Target, a type II haloacid dehalogenase from Aspergillus: MSDRNIVIAFDIYGTLLSFESIAEKLVAFFDEDKSQLIAKLWRQYQLEYTWRLNSMDRYLPFQEVTKNALQHALDTTGSQLKEWQIDDMLTAYESIATFPDVKATLDKVSQIPNASAVIFSNGTLDMLRRAIVRSPTLTHHASTFTETISVDDVKRFKPACEVYKYLAQRVGKSSAEMEDIWLVSSNPFDAVGALNVGLKVIWVDRQKAGWTDRAMPDLRPTVIVNDLEQVAEVIANHTQCTET

Starting minibinder, 94 residues: GDEETEEDLNLAGIKLTLITKGDNVKVIYEGHTYKYNIKTKIAKVYNKDGEQIKVIEDVTEIDENPPSEYDLIFGVVGYLYYVALDVLKEEAEQ

Modelled complex:
Amino acid sequence: MSDRNIVIAFDIYGTLLSFESIAEKLVAFFDEDKSQLIAKLWRQYQLEYTWRLNSMDRYLPFQEVTKNALQHALDTTGSQLKEWQIDDMLTAYESIATFPDVKATLDKVSQIPNASAVIFSNGTLDMLRRAIVRSPTLTHHASTFTETISVDDVKRFKPACEVYKYLAQRVGKSSAEMEDIWLVSSNPFDAVGALNVGLKVIWVDRQKAGWTDRAMPDLRPTVIVNDLEQVAEVIANHTQCTET
Amino acid sequence: GDEETEEDLNLAGIKLTLITKGDNVKVIYEGHTYKYNIKTKIAKVYNKDGEQIKVIEDVTEIDENPPSEYDLIFGVVGYLYYVALDVLKEEAEQ
Repeated sequence: MSDRNIVIAFDIYGTLLSFESIAEKLVAFFDEDKSQLIAKLWRQYQLEYTWRLNSMDRYLPFQEVTKNALQHALDTTGSQLKEWQIDDMLTAYESIATFPDVKATLDKVSQIPNASAVIFSNGTLDMLRRAIVRSPTLTHHASTFTETISVDDVKRFKPACEVYKYLAQRVGKSSAEMEDIWLVSSNPFDAVGALNVGLKVIWVDRQKAGWTDRAMPDLRPTVIVNDLEQVAEVIANHTQCTET
Repeated sequence: GDEETEEDLNLAGIKLTLITKGDNVKVIYEGHTYKYNIKTKIAKVYNKDGEQIKVIEDVTEIDENPPSEYDLIFGVVGYLYYVALDVLKEEAEQ
């Protein structure tokens, strides 16, 4: 017990990185209401495509899914962009800003004894590394993470069981040690996927809407927090209890 | 200062060597050296044989008034890694 290391696996899109800037960039091309709608549909189709591709036993890299989902959102709203404008939006996706609570959180996480942190994401490794170096907060604190782990390595998307088992393999945890991995995610489907294979989950309720996911009604997050600043305290309290 | 420092960094799985001396910040990544001079605002790329293969003048992507010298250096590191991604992509397409 005292020799075990806790691994904190941080989801990135929607958890560390805020989509607020995407709607703002779209205002360069459309009015505010249409920009908000396109941004919403873009994310919705992006996630839906990952689930549908899993269901069909097919795979496209997340960068291509993201591009296809943008075109879908444009078509649905009767909107058009020139190819260079689409490229601009995809580039903006590579530089999405962090949520305000990320810096303080990573500072605290780096101080937790017997814990390590990784990034774990649907994004391709190239997308994730670009996001890290284009975000001042993530670049400053990138040494807090020992690895960036992409589902692209196994050609399946969250919440497929395979991606969480791959996460465990990459961080040196056996099937008996899944509870030593704590997923931090604001995405309910990710939380349920992780719980389904035995991970612990801190679900970050960004919208303060409560836990409403019912895909597997008996599965609930290990801890629900309202922002990332609570993550370090949750993990530190867990390790202190196991030391006594 | 003028003292050269050398440090191997692991930035979320990105493994590179950072070398700083005076106004020069260098990153060694995948056999190439990426150098930025804070005063001239010129970035240069050298291959593993030390030959200059690229020059980027008038770099504007780096915040020159960050809260600390540490923040400046890591802003430069991020930029130079971004240059490396472009250089490696160009080499793969040749």

The site was largely helical, with a neighbouring loop and strand. Binder A12, in the loop between the first two strands, hydrogen-bonded to the target's backbone, while the binder's helix lay against target R129, R130, V133, R134, T139 and H140. Every structure and binding effect here was computed, and none was measured. Each variant made one swap in the current lead, the best binder so far.

D71E, in the helix, came out about level with the start in the prediction. Aspartate had hydrogen-bonded to target H140, whereas the longer glutamate simply rested against it. D71 stayed.

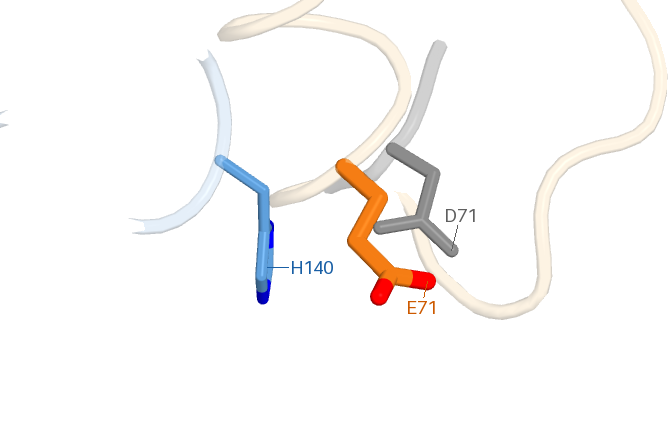
D71E beside target H140, with the old side chain gray, the new one orange and target residues blue. Here and below, any dashes link polar atoms that lie close in one sampled model; the text follows the consensus of the predictions, so the two can differ.

The loop swap A12Q came out far behind in the prediction. Alanine had packed against target F145 and made backbone hydrogen bonds with A142, F145 and T148. With glutamine the binder could not be placed reliably, perhaps because such a close approach left little room. The swap was dropped.

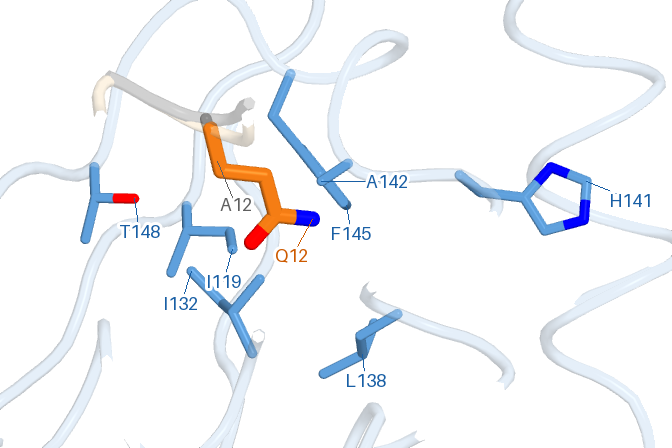
A12Q overlaid on the earlier pose, near target I132, A142, F145 and T148.

A12D also finished far behind the start in the prediction and was discarded. No dependable arrangement replaced alanine's backbone pairing. Aspartate is shorter than glutamine, but it would still add bulk and polarity to a seemingly tight spot.

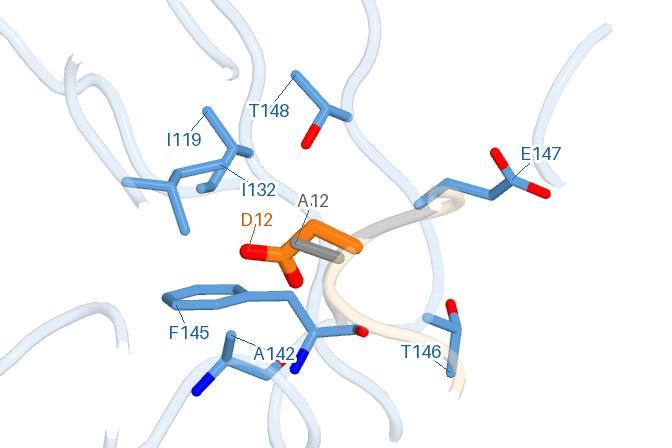
A12D overlaid on the earlier pose, near target A142, F145 and T148.

With Y82D, in the helix, the design came out ahead in the prediction. Tyrosine had leaned on target R134, while aspartate formed salt bridges with both R130 and R134. A negative charge probably suited this arginine-rich patch better than an aromatic ring. This variant became the current lead.

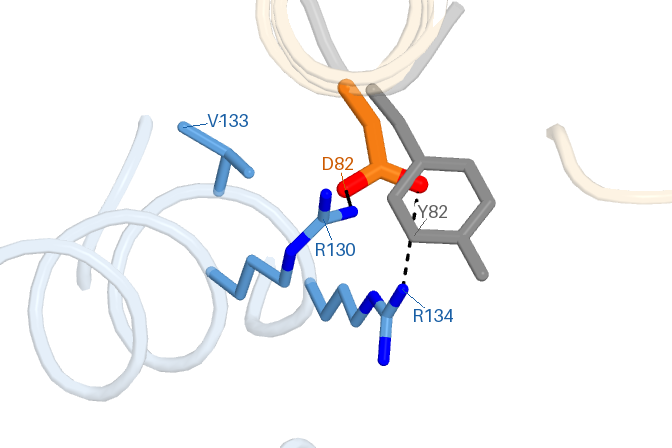
Y82D with target R130, V133 and R134.

L11V, in the first strand, fell behind the current lead in the prediction. Leucine had touched target A142 and S143, but valine reached only A142. Hydrogen bonds from binder N10 to the target's T146 backbone and from binder A12 to its F145 backbone also disappeared, suggesting that the shorter, branched side chain disturbed the adjoining loop. L11 was kept.

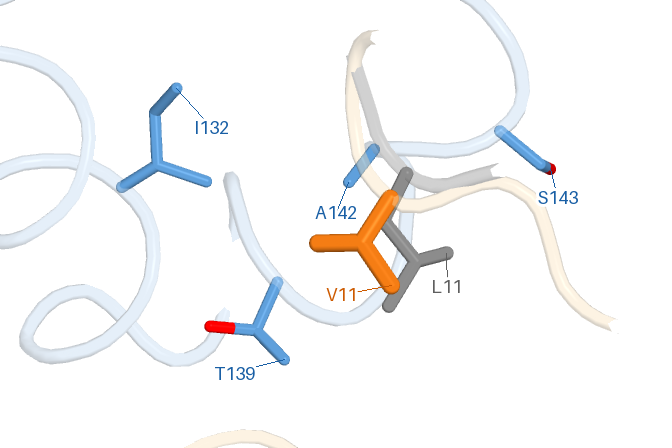
L11V with target I132, T139, A142 and S143.

Tried again with D82 in place, D71E came out roughly even in the prediction. The hydrogen bond to target H140 once more gave way to packing, and binder D82 picked up packing against target R134. The current lead was unchanged.

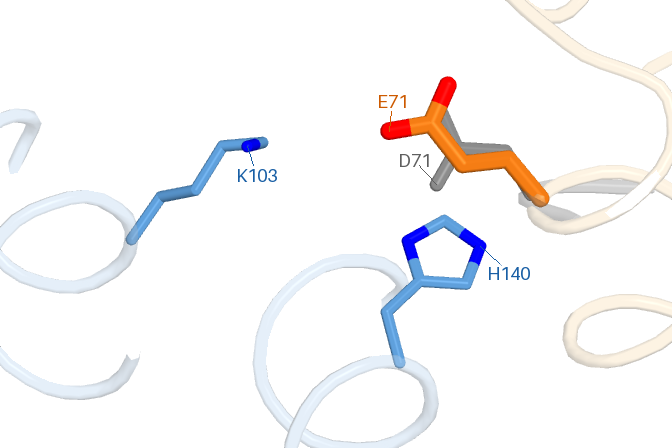
D71E with target K103 and H140.

The prediction put L11M about level with the current lead. Methionine kept the contact with target A142 and lost the one with S143, as valine had, but the neighbouring hydrogen bonds survived. A long nonpolar side chain seemed an adequate substitute, though it was not adopted.

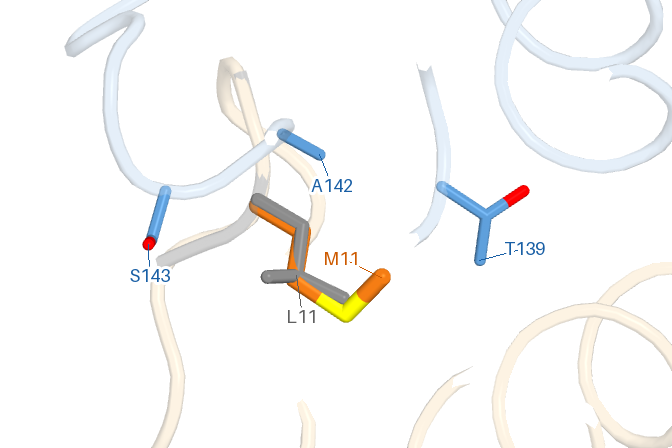
L11M with target T139, A142 and S143.

A12S landed far behind in the prediction. Serine adds only a hydroxyl, yet alanine's close fit against target F145 and the nearby backbone gave way to an uncertain placement. Even that much extra size or polarity appeared to be too much, and A12 remained.

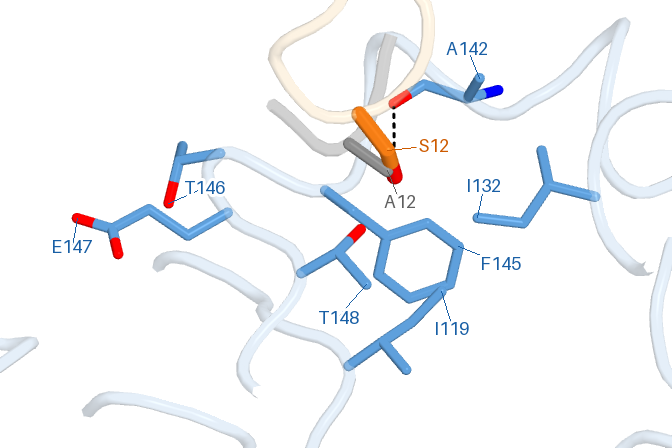
A12S among target I119, I132, A142, F145 and T148.

In the second strand, I14M came out ahead in the prediction. Isoleucine had contacted only target R129, whereas methionine also reached I132 and V133. Its longer, flexible chain plausibly covered more of this nonpolar surface. Binder L85 also took over from Y81 in touching target R129. M14 joined D82 in the current lead.

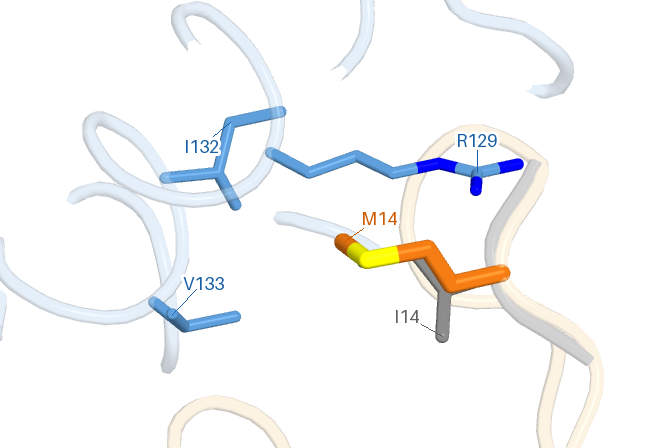
I14M with target R129, I132 and V133.

A12K trailed far behind the current lead in the prediction and was set aside. It yielded no trustworthy complex to compare with alanine's backbone pairing. Since positive, negative and neutral replacements had fared alike, size or polarity was a likelier cause than the sign of the charge.

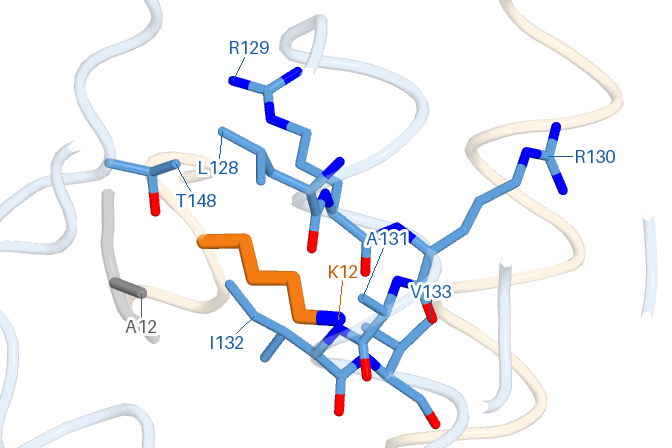
A12K overlaid on the earlier pose, near target R129, I132, V133 and T148.

The helix swap F74M moved ahead in the prediction. Phenylalanine had been lying against target H140 in the current lead, while methionine only grazed T139 and H140. Binder Y81 regained its contact with target R129, but the contacts did not clearly explain the gain. M74 was carried forward.

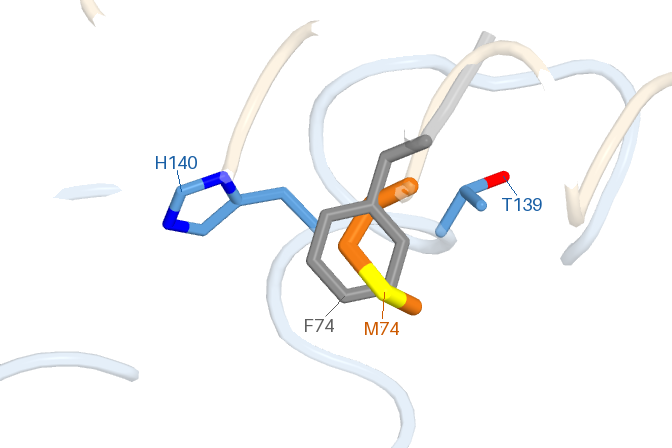
F74M with target T139 and H140.

Further along the helix, L85W came out behind in the prediction. Leucine had packed against target R129 and R130. Tryptophan kept R130, left R129, and both touched and hydrogen-bonded to D126. Meanwhile binder K89 came close to the like-charged target R130, and binder D82 lost its packing on R134. These costs may have outweighed the new bond, and L85 stayed.

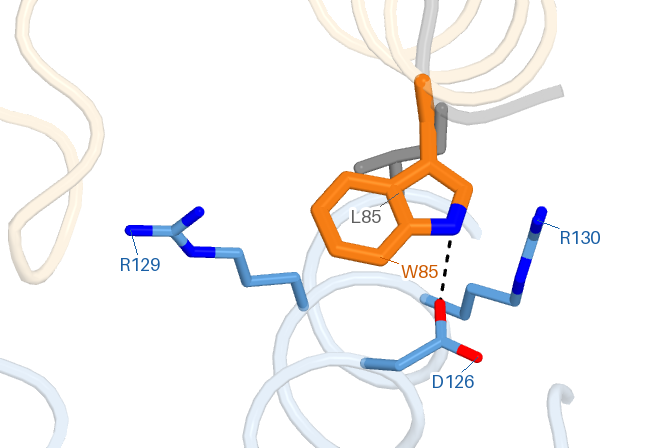
L85W with target D126, R129 and R130.

M74N ended up behind in the prediction and was not kept. Both side chains made only glancing contact with target T139 and H140, so the contacts offered no explanation. Asparagine's polarity or its weaker tendency to form a helix might have mattered.

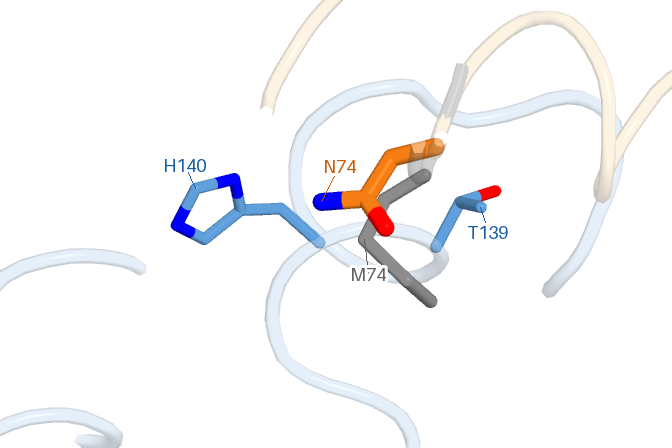
M74N with target T139 and H140.

In the loop, G13Y came out far behind in the prediction. Glycine had only brushed the target stretch from F145 to T148, but with tyrosine no convincing bound arrangement emerged. The turn may have needed glycine's backbone freedom, or lacked room for a ring. G13 was retained.

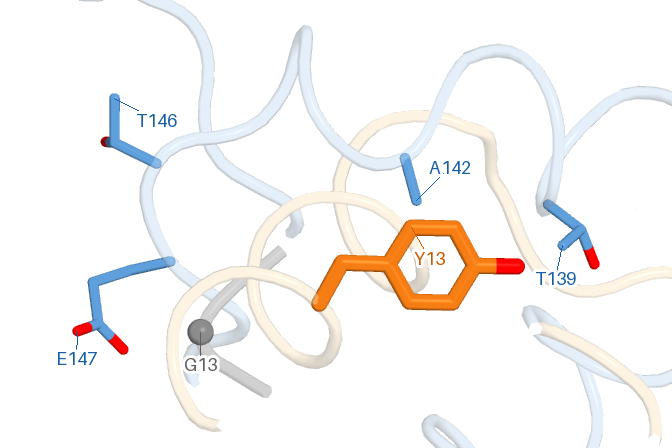
G13Y overlaid on the earlier pose, near target T139, A142, T146 and E147.

The prediction placed L11S far behind the current lead. Serine scarcely reached target A142 and S143, where leucine had packed. Taken with valine and methionine, this suggested that the position needed nonpolar bulk with enough reach. Leucine stayed.

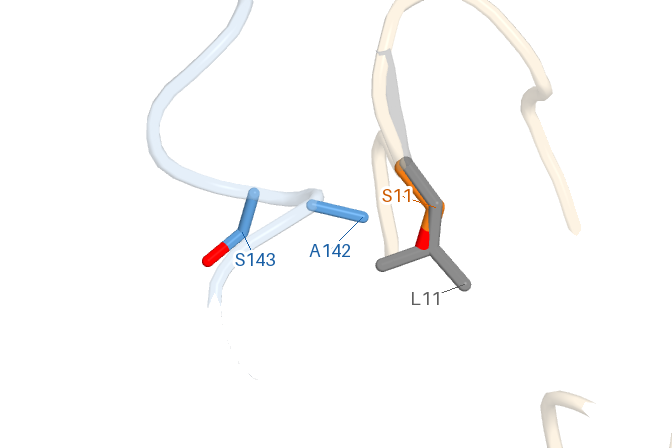
L11S with target A142 and S143.

D86E, in the helix, came out behind in the prediction. Aspartate had formed a salt bridge with target R130, which glutamate hardly contacted. Binder K89 also drew near that arginine, and binder Y81 lost its contact with target R129. The acid's placement apparently mattered as well as its charge, and D86 was kept.

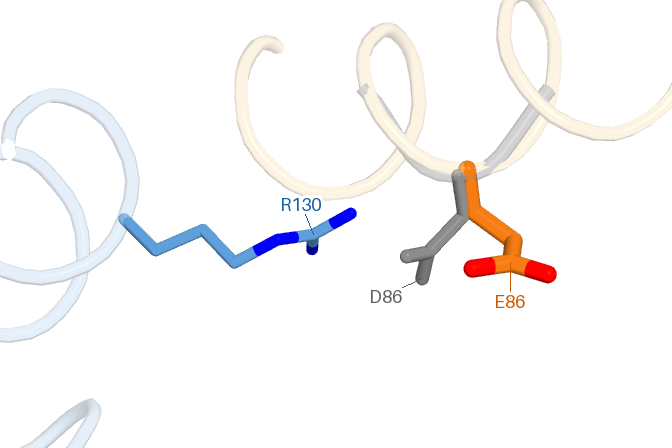
D86E with target R130.

Y81M, also in the helix, came out far ahead in the prediction. Tyrosine had rested on target R129 and V133, and methionine kept only V133. Elsewhere binder M74 settled against target T139 and binder D82 gained a backbone hydrogen bond to target R130, while binder L11 lost touch with target S143. Removing the ring may have let the helix seat better, though the contacts only partly explained so large a gain. This variant became the current lead.

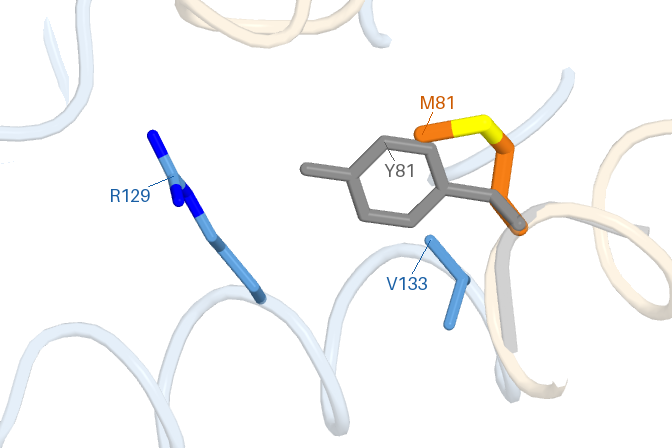
Y81M with target R129 and V133.

With G78L, in the middle of the helix, the design fell behind in the prediction. Glycine had made little contact with target V133 and T139, whereas leucine packed against T139. However, binder M74 and M81 lost their respective packing on target T139 and V133, and binder D82 lost its backbone bond to target R130. The added bulk probably propped the helix away, and the swap was dropped.

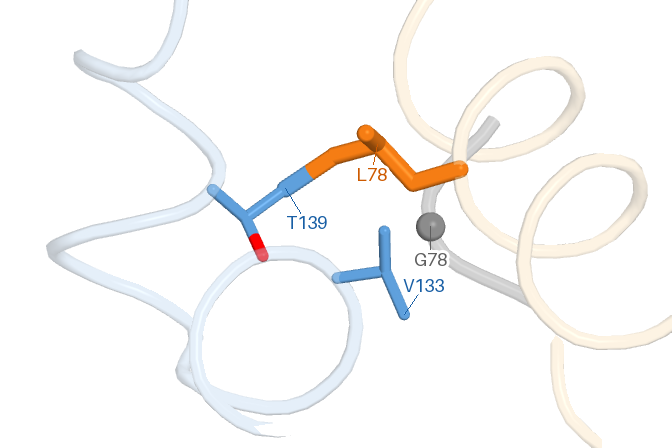
G78L with target V133 and T139.

The best design overall carried I14M, F74M, Y81M and Y82D. It came out far ahead of the start in the prediction, with a confidently modelled interface.

Final sequence: GDEETEEDLNLAGMKLTLITKGDNVKVIYEGHTYKYNIKTKIAKVYNKDGEQIKVIEDVTEIDENPPSEYDLIMGVVGYLMDVALDVLKEEAEQ

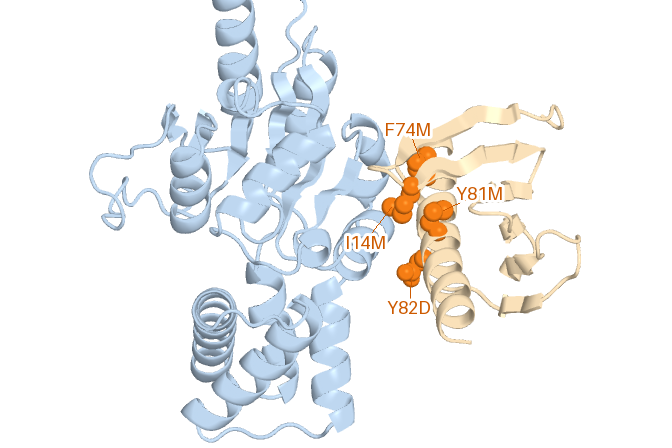
The final complex, with the target pale blue, the binder pale orange and side chains that differ from the start as orange spheres.

Against this target, the predictions favored a compact binder loop paired with the target's backbone. Binder A12 bonded to target A142, F145 and T148, supported by binder N10 at target T146. Every replacement tried for binder A12 or G13 was heavily disfavored. On either side of the loop, long nonpolar side chains did best: leucine or methionine at 11 against target A142, and methionine at 14 across target R129, I132 and V133.

On the binder's helix, the predictions favored aspartate at 82 facing target R130 and R134, and at 86 facing R130. They preferred methionine to the original aromatic rings at 74 and 81, near target T139 and V133, and leucine to tryptophan at 85. Either acid served at 71, beside target H140. The binder changes to avoid were added bulk at 12, 13, 78 or 85, a short side chain at 11, asparagine at 74 and a longer acid at 86.